The target is a YhcH/YjgK/YiaL family protein from Opitutaceae.

Target sequence: MIHGNLDTISDLNYFGLGEHFKIAFRYLHELRKSRAHVCGKTSILGDKVWVNGISKNGCPKTGEMEFEYHKRYADVHWCMAGEEIIAWNPNADGMTPSGAFETSKDCGMLRGAVSNVVHLKGDCFVILFPGEPHAPLIGEGLITKVCVKVEMDAQ

Starting minibinder: SEERRRLIRELRIAIRNDRIFIAYLERMYRIAAQGRGGIAEAERRYGRRIRELKRAIRELQREIARLQ

Computed backbone of the complex, before any changes:
């Protein structure tokens, strides 16, 4: 997991993450300037980099929650308006599968205790790598956010 | 100068991010090496990228030293 701030990002900071991450951060910098409304799924670079825009009321944090994880894409989460809490774990250890992994959606579900959280407000973002379970959209009010999906196998 | 100090901070952030990404890639390498394709598959998918990042960190460390 990488926690950072769009105000301090430069190409130097993310050069090692690869070209697809550079494309993702350039998109986020342009979105930060434009304040455009993003609703639903939009391609940025074919199926390699794409964004999902979401605006909805957050849900309460509970002692045990359902977490999602991915195998193909990393997530870059930015809460553009409101405050979002994302519960996350470094791995699936001690968590219980909740159904089969859906390859077509690049998504699996796990149940487990909330142990770690990250707070997204203002220009803060988080990168979640494949295999890092997370439960997003925790909060008490309206959350307007984007999640940029970045394919990890840039072959 | 303040500009120099800001550049050193950005180089340190880049090193931190590269180390986090290396840790992810090394985990994926170990998983692939234990799979059907063995070490050859792990090297094909992750080996070069890990070596490039480790080299990049050494270059960033040298640049910080030069600026100090």
């Amino acid at each position: 997991m990488i926690h950072g701030n769009l105000d301090t990002i430069s190409d130097l900071n993310y050069f090692g993450l690869g070209e697809h991450f550079k494309i993702a951060f350039r998109y986020l910098h342009e979105l930060r300037k434009s304040r455009a409304h993003v609703c639903g799924k939009t391609s940025i670079l074919g199926d390699k980099v794409w964004v999902n825009g979401i605006s909805k009321n957050g849900c309460p944090k509970t002692g045990e929650m359902e977490f999602e994880y991915h195998k193909r894409y990393a997530d870059v989460h930015w809460c553009m308006a409101g405050e979002e809490i994302i519960a996350w774990n470094p791995n699936a250890d001690g968590m219980t599968p909740s159904g089969a992994f859906e390859t077509s959606k690049d998504c699996g579900m796990l149940r487990g205790a909330v142990s770690n959280v990250v707070h997204l407000k203002g220009d803060c973002f988080v990168i979640l790598f494949p295999g890092e379970p997370h439960a997003p959209l925790i909060g008490e009010g309206l959350i307007t956010k984007v999640c940029v999906k970045v394919e990890m196998d840039a072959q | 100068s303040e500009e120099r100090r800001r550049l050193i901070r950005e180089l340190r952030i880049a090193i931190r991010n590269d180390r986090i990404f290396i840790a992810y890639l090394e985990r994926m390498y170990r998983i692939a090496a234990q799979g059907r394709g063995g070490i050859a598959e792990a090297e094909r998918r992750y080996g070069r990228r890990i070596r490039e990042l480790k080299r990049a960190i050494r270059e960033l460390q040298r640049e910080i030293a030069r600026l100090q």

Every structure and binding effect described here is computed rather than measured.

Q: On the binder's first helix, Asp18 grazes the target's Gly16, and Tyr24 rests against its Phe129, Pro130 and Met152. On the second, Arg49 hydrogen-bonds to the backbone of target Leu17. What's the predicted verdict on D18Y+Y24L+R49W?

A: Unfavourable, with weaker binding predicted, so the starting design remains the current lead. Tyr18 adds hydrogen bonds to the target backbone at Leu12 and Gly16, and Trp49 keeps the bond to Leu17, but Leu24 loses Pro130. The smaller side chain at 24 may cost more than the additions repay, though this mutant can't separate the three effects.

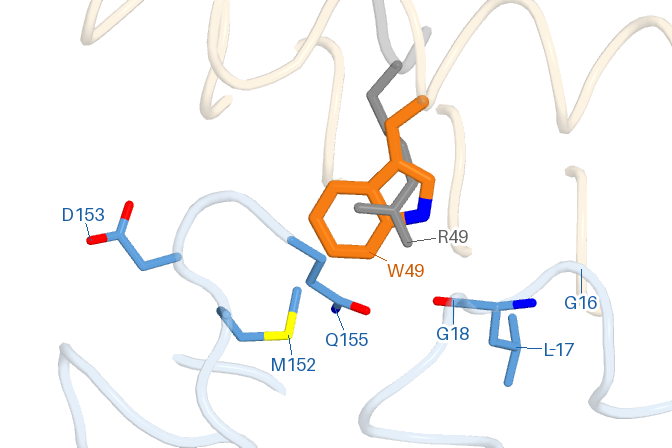
R49W near target Leu17, Met152 and Gln155, with the old side chain in gray, the new one in orange and target residues in blue. Each close-up shows one of several predicted models, with close polar atoms joined by dashes; the text counts only contacts that most of the models share.

Q: Binder Leu11 only brushes target Leu12, while Phe21 sits against the target's Leu17, Phe129 and Met152. If L11A+F21A went into the binder, would the modelled complex be more or less stable?

A: Less stable, by prediction. Ala11 has no lasting contact, Ala21 reaches only Leu17, and the binder shifts position. A methyl group probably can't cover the hydrophobic patch that the ring did, although L11A may contribute too.

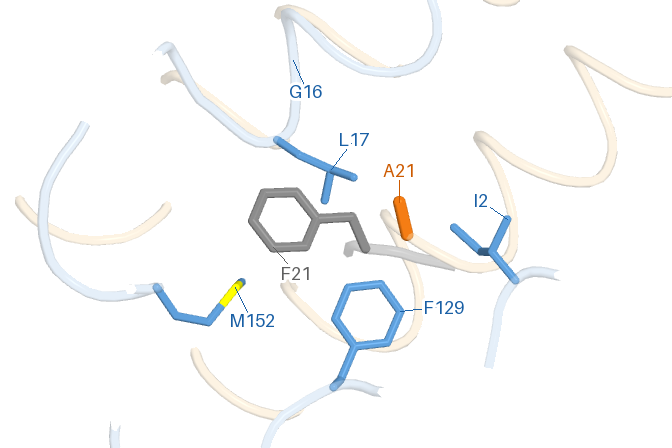
F21A with target Leu17, Phe129 and Met152.

Q: On the second helix, Arg45 forms a salt bridge with target Asp153, Arg49 bonds to the target backbone, and Leu60 makes no regular contact. Is R45L+R49L+L60Q expected to keep, gain or lose binding?

A: Likely to lose binding, by a wide margin. The binder can no longer be placed reliably, so there are no new contacts to read. Leucine side chains offer neither charge nor hydrogen bonds, which plausibly leaves this helix without its polar anchoring.

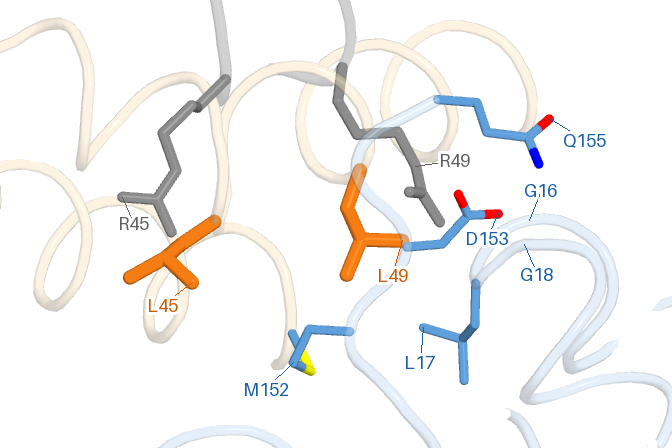
R45L+R49L near target Leu17, Asp153 and Gln155.

Q: Binder Glu10 hydrogen-bonds to target Ser10. Asn17 touches target Ile2 and bonds to the backbone of target Asn13. Say we engineered E10P+N17Q into the binder. Gain, loss, or no real change in predicted binding?

A: A large predicted loss. Pro10 drops out of the interface, and Gln17 keeps Ile2 but misses the backbone bond. Proline tends to disrupt helices, and glutamine may be too long to position its amide here. Either could be responsible.

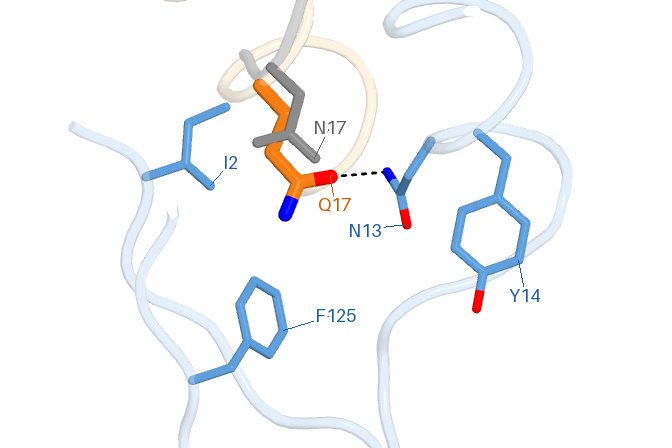
N17Q with target Ile2, Asn13 and Tyr14.

Q: Binder Tyr24 lies against the target's Phe129, Pro130 and Met152. What's the predicted verdict on Y24W?

A: Favourable: modelled binding improves, and this mutant becomes the current lead. Trp24 keeps those partners and adds a hydrogen bond to the backbone of Pro130. The indole seems to suit the site by pairing a broad hydrophobic face with an NH donor.

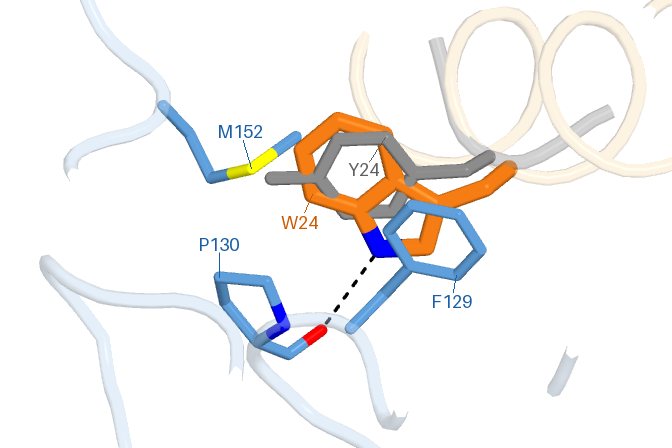
Y24W with target Phe129, Pro130 and Met152.

Q: Binder Asn17 and Arg49 bond to the target backbone at Asn13 and Leu17, respectively. With N17R+R49W, would the modelled complex be more or less stable?

A: Less stable than the current lead, the prediction says. Arg17 touches the target's Ile2 and Phe15 and forms a salt bridge with its Asp11, while Trp49 leans on its Met152. Both original backbone bonds disappear, and the new contacts apparently don't compensate.

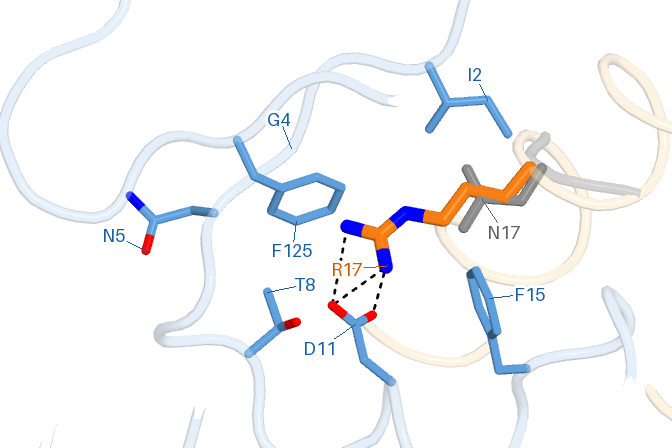
N17R near target Ile2, Asp11 and Phe15.

Q: Binder Ile20 meets Ile2, on a strand of the target. Should we expect I20L to keep, gain or lose binding?

A: Likely to keep it. Leu20 makes the same contact, and Trp24 now also touches target Glu132. Either aliphatic shape seems adequate here, and the current lead keeps isoleucine.

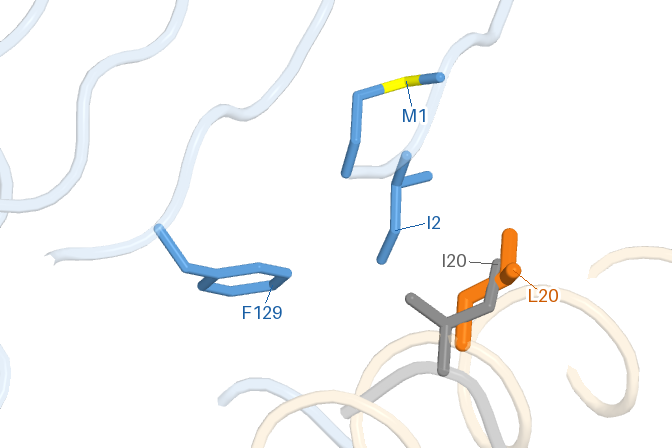
I20L with target Met1, Ile2 and Phe129.

Q: Binder Glu10 bonds to target Ser10, and Arg27 skims the target's Pro90 and Glu132. Say we introduced E10D+R27Y. Gain, loss, or no real change in predicted binding?

A: No real change is predicted, and neither substitution is kept. Asp10 only brushes the target's Ser10, Leu12 and Asn13, while Tyr27 grazes its Asn91. The bond to Ser10 looks dispensable.

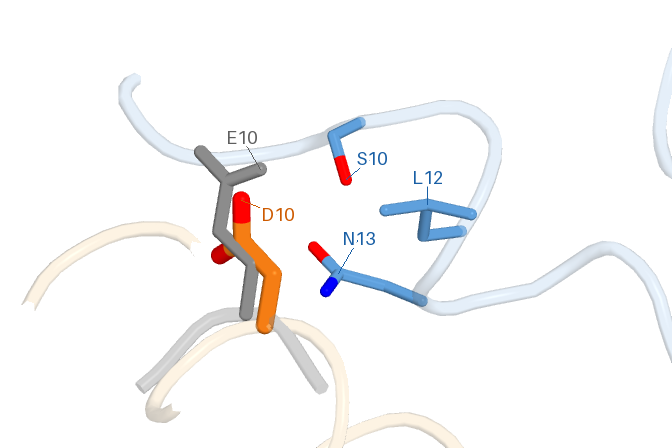
E10D beside target Ser10, Leu12 and Asn13.

Q: Neither Met28 on the binder's first helix nor Leu60 on its second holds a lasting contact with the target. What's the predicted verdict on M28Q+L60F?

A: Favourable, with stronger binding predicted, and both substitutions join the current lead. Phe60 reaches target Leu12, and binder Leu11 settles against the same residue. Gln28 stays out of the interface. Better burial of Leu12 is the likeliest explanation, though L60F isn't tested alone.

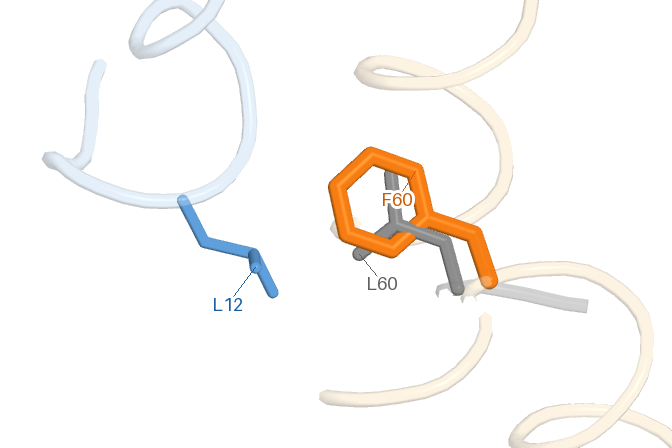
L60F with target Leu12.

Q: Binder Ile13 rests on target Asn13, and Asp18 lightly touches target Gly16. Would I13F+D18N make the modelled complex more or less stable?

A: Less stable in the prediction, so the current lead stands. The new side chains keep the same partners, but their neighbours suffer. Binder Ala14 loses target Asn13, and binder Asn17 loses both its backbone bond and its contact with target Tyr14. The bulky Phe13 may be nudging the helix away from this loop.

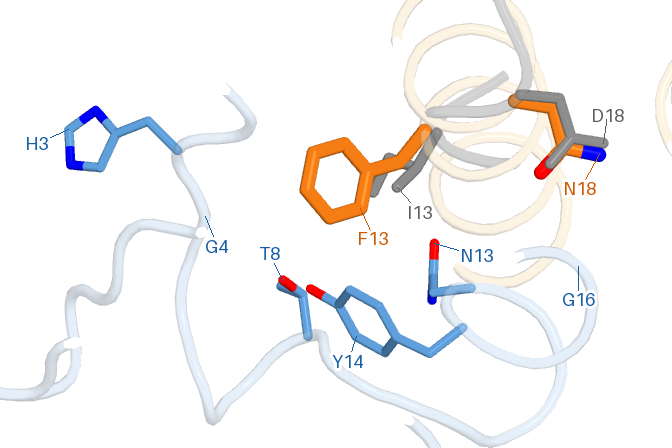
I13F+D18N near target Asn13, Tyr14 and Gly16.

Q: In the current lead, Glu10 still bonds to target Ser10, while Arg45 no longer has a regular partner. Is E10R+R45W expected to keep, gain or lose binding?

A: Likely to keep it, and the mutant is set aside. Arg10 skims the target's Thr8, Ser10 and Leu12, and Trp45 touches its Ala154. Binder Ile13 moves to target Thr8, and binder residues 13, 14 and 17 give up contacts with target Asn13. Gains may offset losses, but the contacts don't clearly explain the tie.

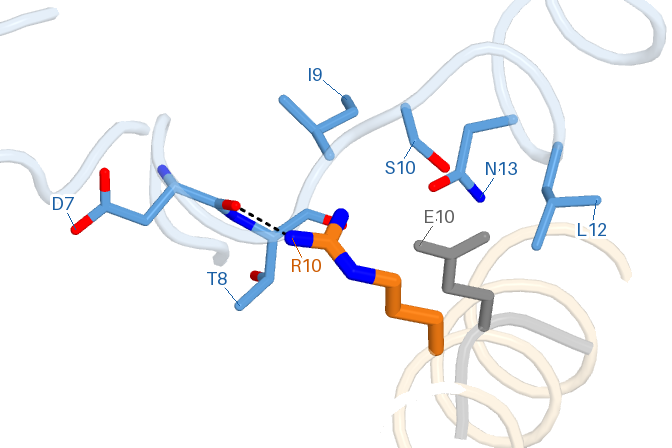
E10R near target Thr8, Ser10 and Leu12.

Q: Arg44, on the binder's second helix, just brushes target Gln155. Say we made R44Y. Gain, loss, or no real change in predicted binding?

A: No real change in the prediction, so arginine stays. Tyr44 merely grazes target Ala154. This position is probably too peripheral for a ring to bury much surface.

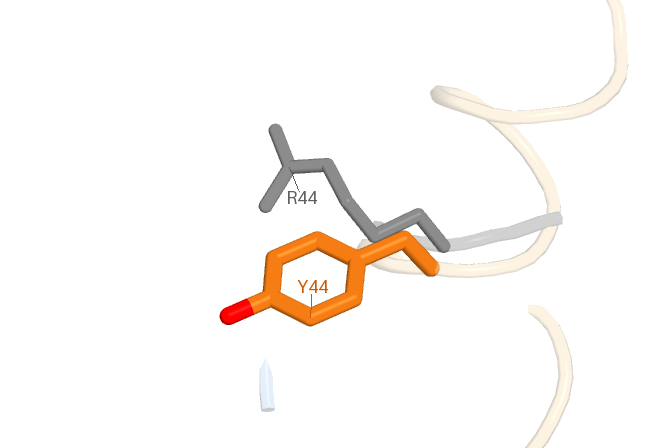
R44Y, with no target residue close enough to draw.

Q: What's the predicted verdict on E10H, which replaces the binder glutamate that bonds to target Ser10?

A: Neutral. Modelled binding is about the same, and the current lead is unchanged. His10 also bonds to Ser10, suggesting that a negative charge isn't needed here.

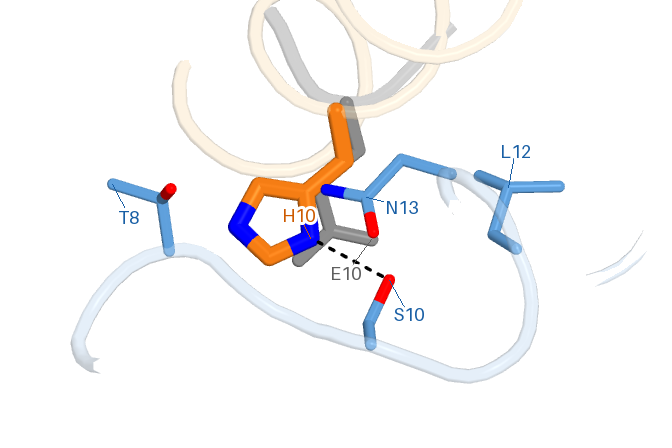
E10H near target Ser10, Leu12 and Asn13.

Q: Binder Glu10 bonds to target Ser10, Asp18 grazes target Gly16, and Ile64 on the second helix has no regular contact. With E10D+D18L+I64V, would the modelled complex be more or less stable?

A: More stable, by prediction, and all three enter the current lead. Asp10 lies against target Asn13, Leu18 meets target Phe15, and Val64 stays clear. Elsewhere on the binder, Ala56 also reaches Phe15, Arg27 forms a salt bridge with target Asp93, and Arg49 adds a bond to the backbone of target Asp153. Trading a charge for a leucine beside Phe15 is a plausible cause, especially as E10D was part of a neutral mutant earlier, but no substitution is isolated.

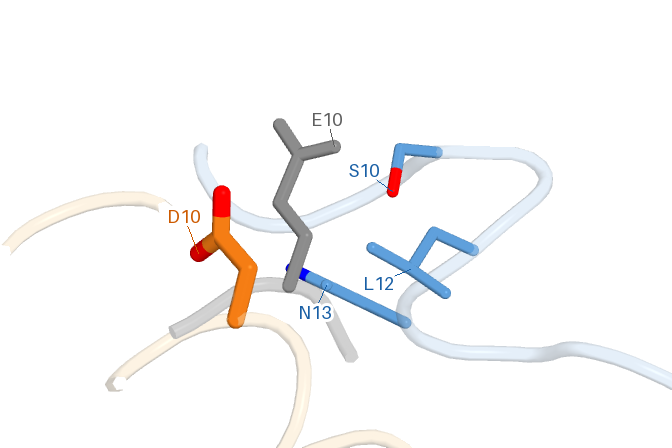
E10D with target Ser10, Leu12 and Asn13.

Q: Leu7, on the binder's first helix, lightly touches target Leu12. Arg49 now bonds to the target backbone at Gly16, Leu17, Asp153 and Gln155. Would you expect L7N+R49S to keep, gain or lose binding?

A: Likely to lose binding, so neither is kept. Both new residues fall out of contact, and binder Asp10 and Ala14 let go of target Asn13. Serine is probably too short to link the two stretches of backbone that arginine spans, though L7N may share the blame.

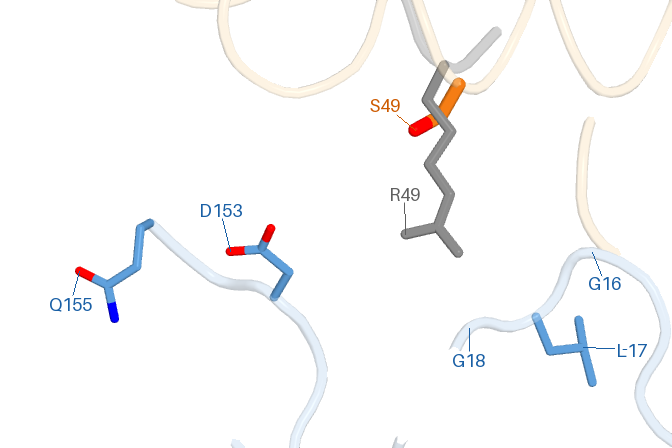
R49S near target Gly16, Leu17, Asp153 and Gln155.

Q: Gln61, on the binder's second helix, makes no lasting contact with the target. Say we engineered in Q61E. Gain, loss, or no real change in predicted binding?

A: No real change is predicted, and glutamine stays. Glu61 doesn't engage the target either. The salt bridge from binder Arg27 to target Asp93 disappears, which suggests it contributes little.

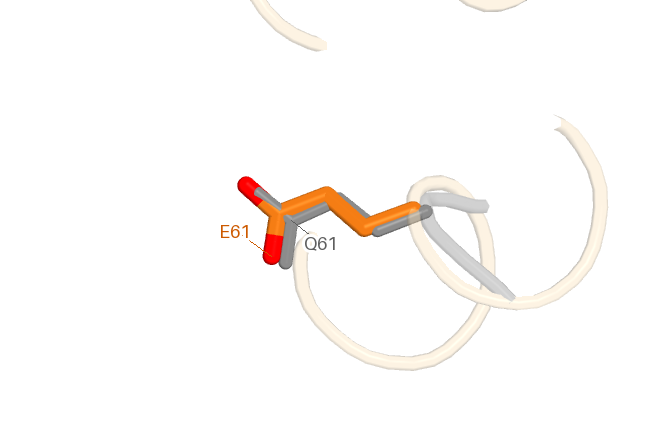
Q61E, with no target residue near enough to show.

The best design overall carries E10D+D18L+Y24W+M28Q+L60F+I64V. It is predicted to bind far better than the starting design, and its interface is modelled with confidence.

Final sequence: SEERRRLIRDLRIAIRNLRIFIAWLERQYRIAAQGRGGIAEAERRYGRRIRELKRAIREFQREVARLQ

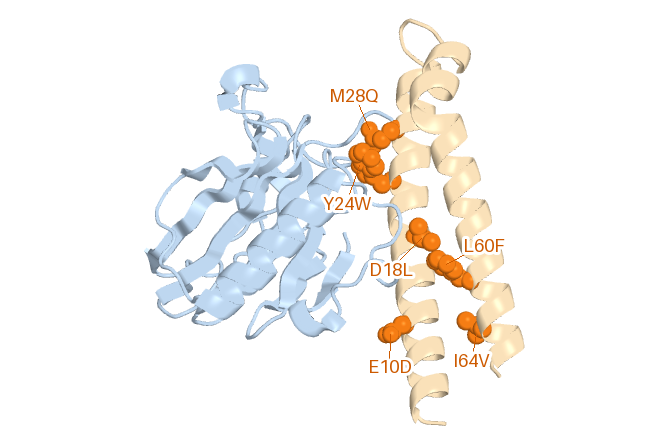
The final complex, with the target in pale blue, the binder in pale orange and side chains that differ from the start as orange spheres.

Against this target, the predictions favour hydrophobic cover of two patches, mostly on loops. The patch around target Phe129, Pro130 and Met152 suits aromatic binder residues: phenylalanine at 21 and tryptophan at 24, the only substitution to improve predicted binding on its own. The patch at target Leu12 and Phe15 suits nonpolar ones, with Leu11, Leu18, Ala56 and Phe60 gathered around it. Nearby, binder position 20 can meet target Ile2 with either isoleucine or leucine.

The predictions also favour polar side chains that reach the target's backbone: a short amide at binder position 17 and a long arginine at 49. Every mutant replacing either fares worse, though always with other substitutions alongside. Binder position 10 accepts acidic and basic residues, and positions 27, 44, 45 and 61 appear tolerant.

The changes to avoid, judging from combined mutants, are shrinking the rings at 21 and 24, adding bulk at 13, putting proline in the first helix and removing Arg49, particularly together with Arg45. Extra contacts alone are a poor guide, since mutants that gain them while giving up an established one can still be predicted to bind more weakly.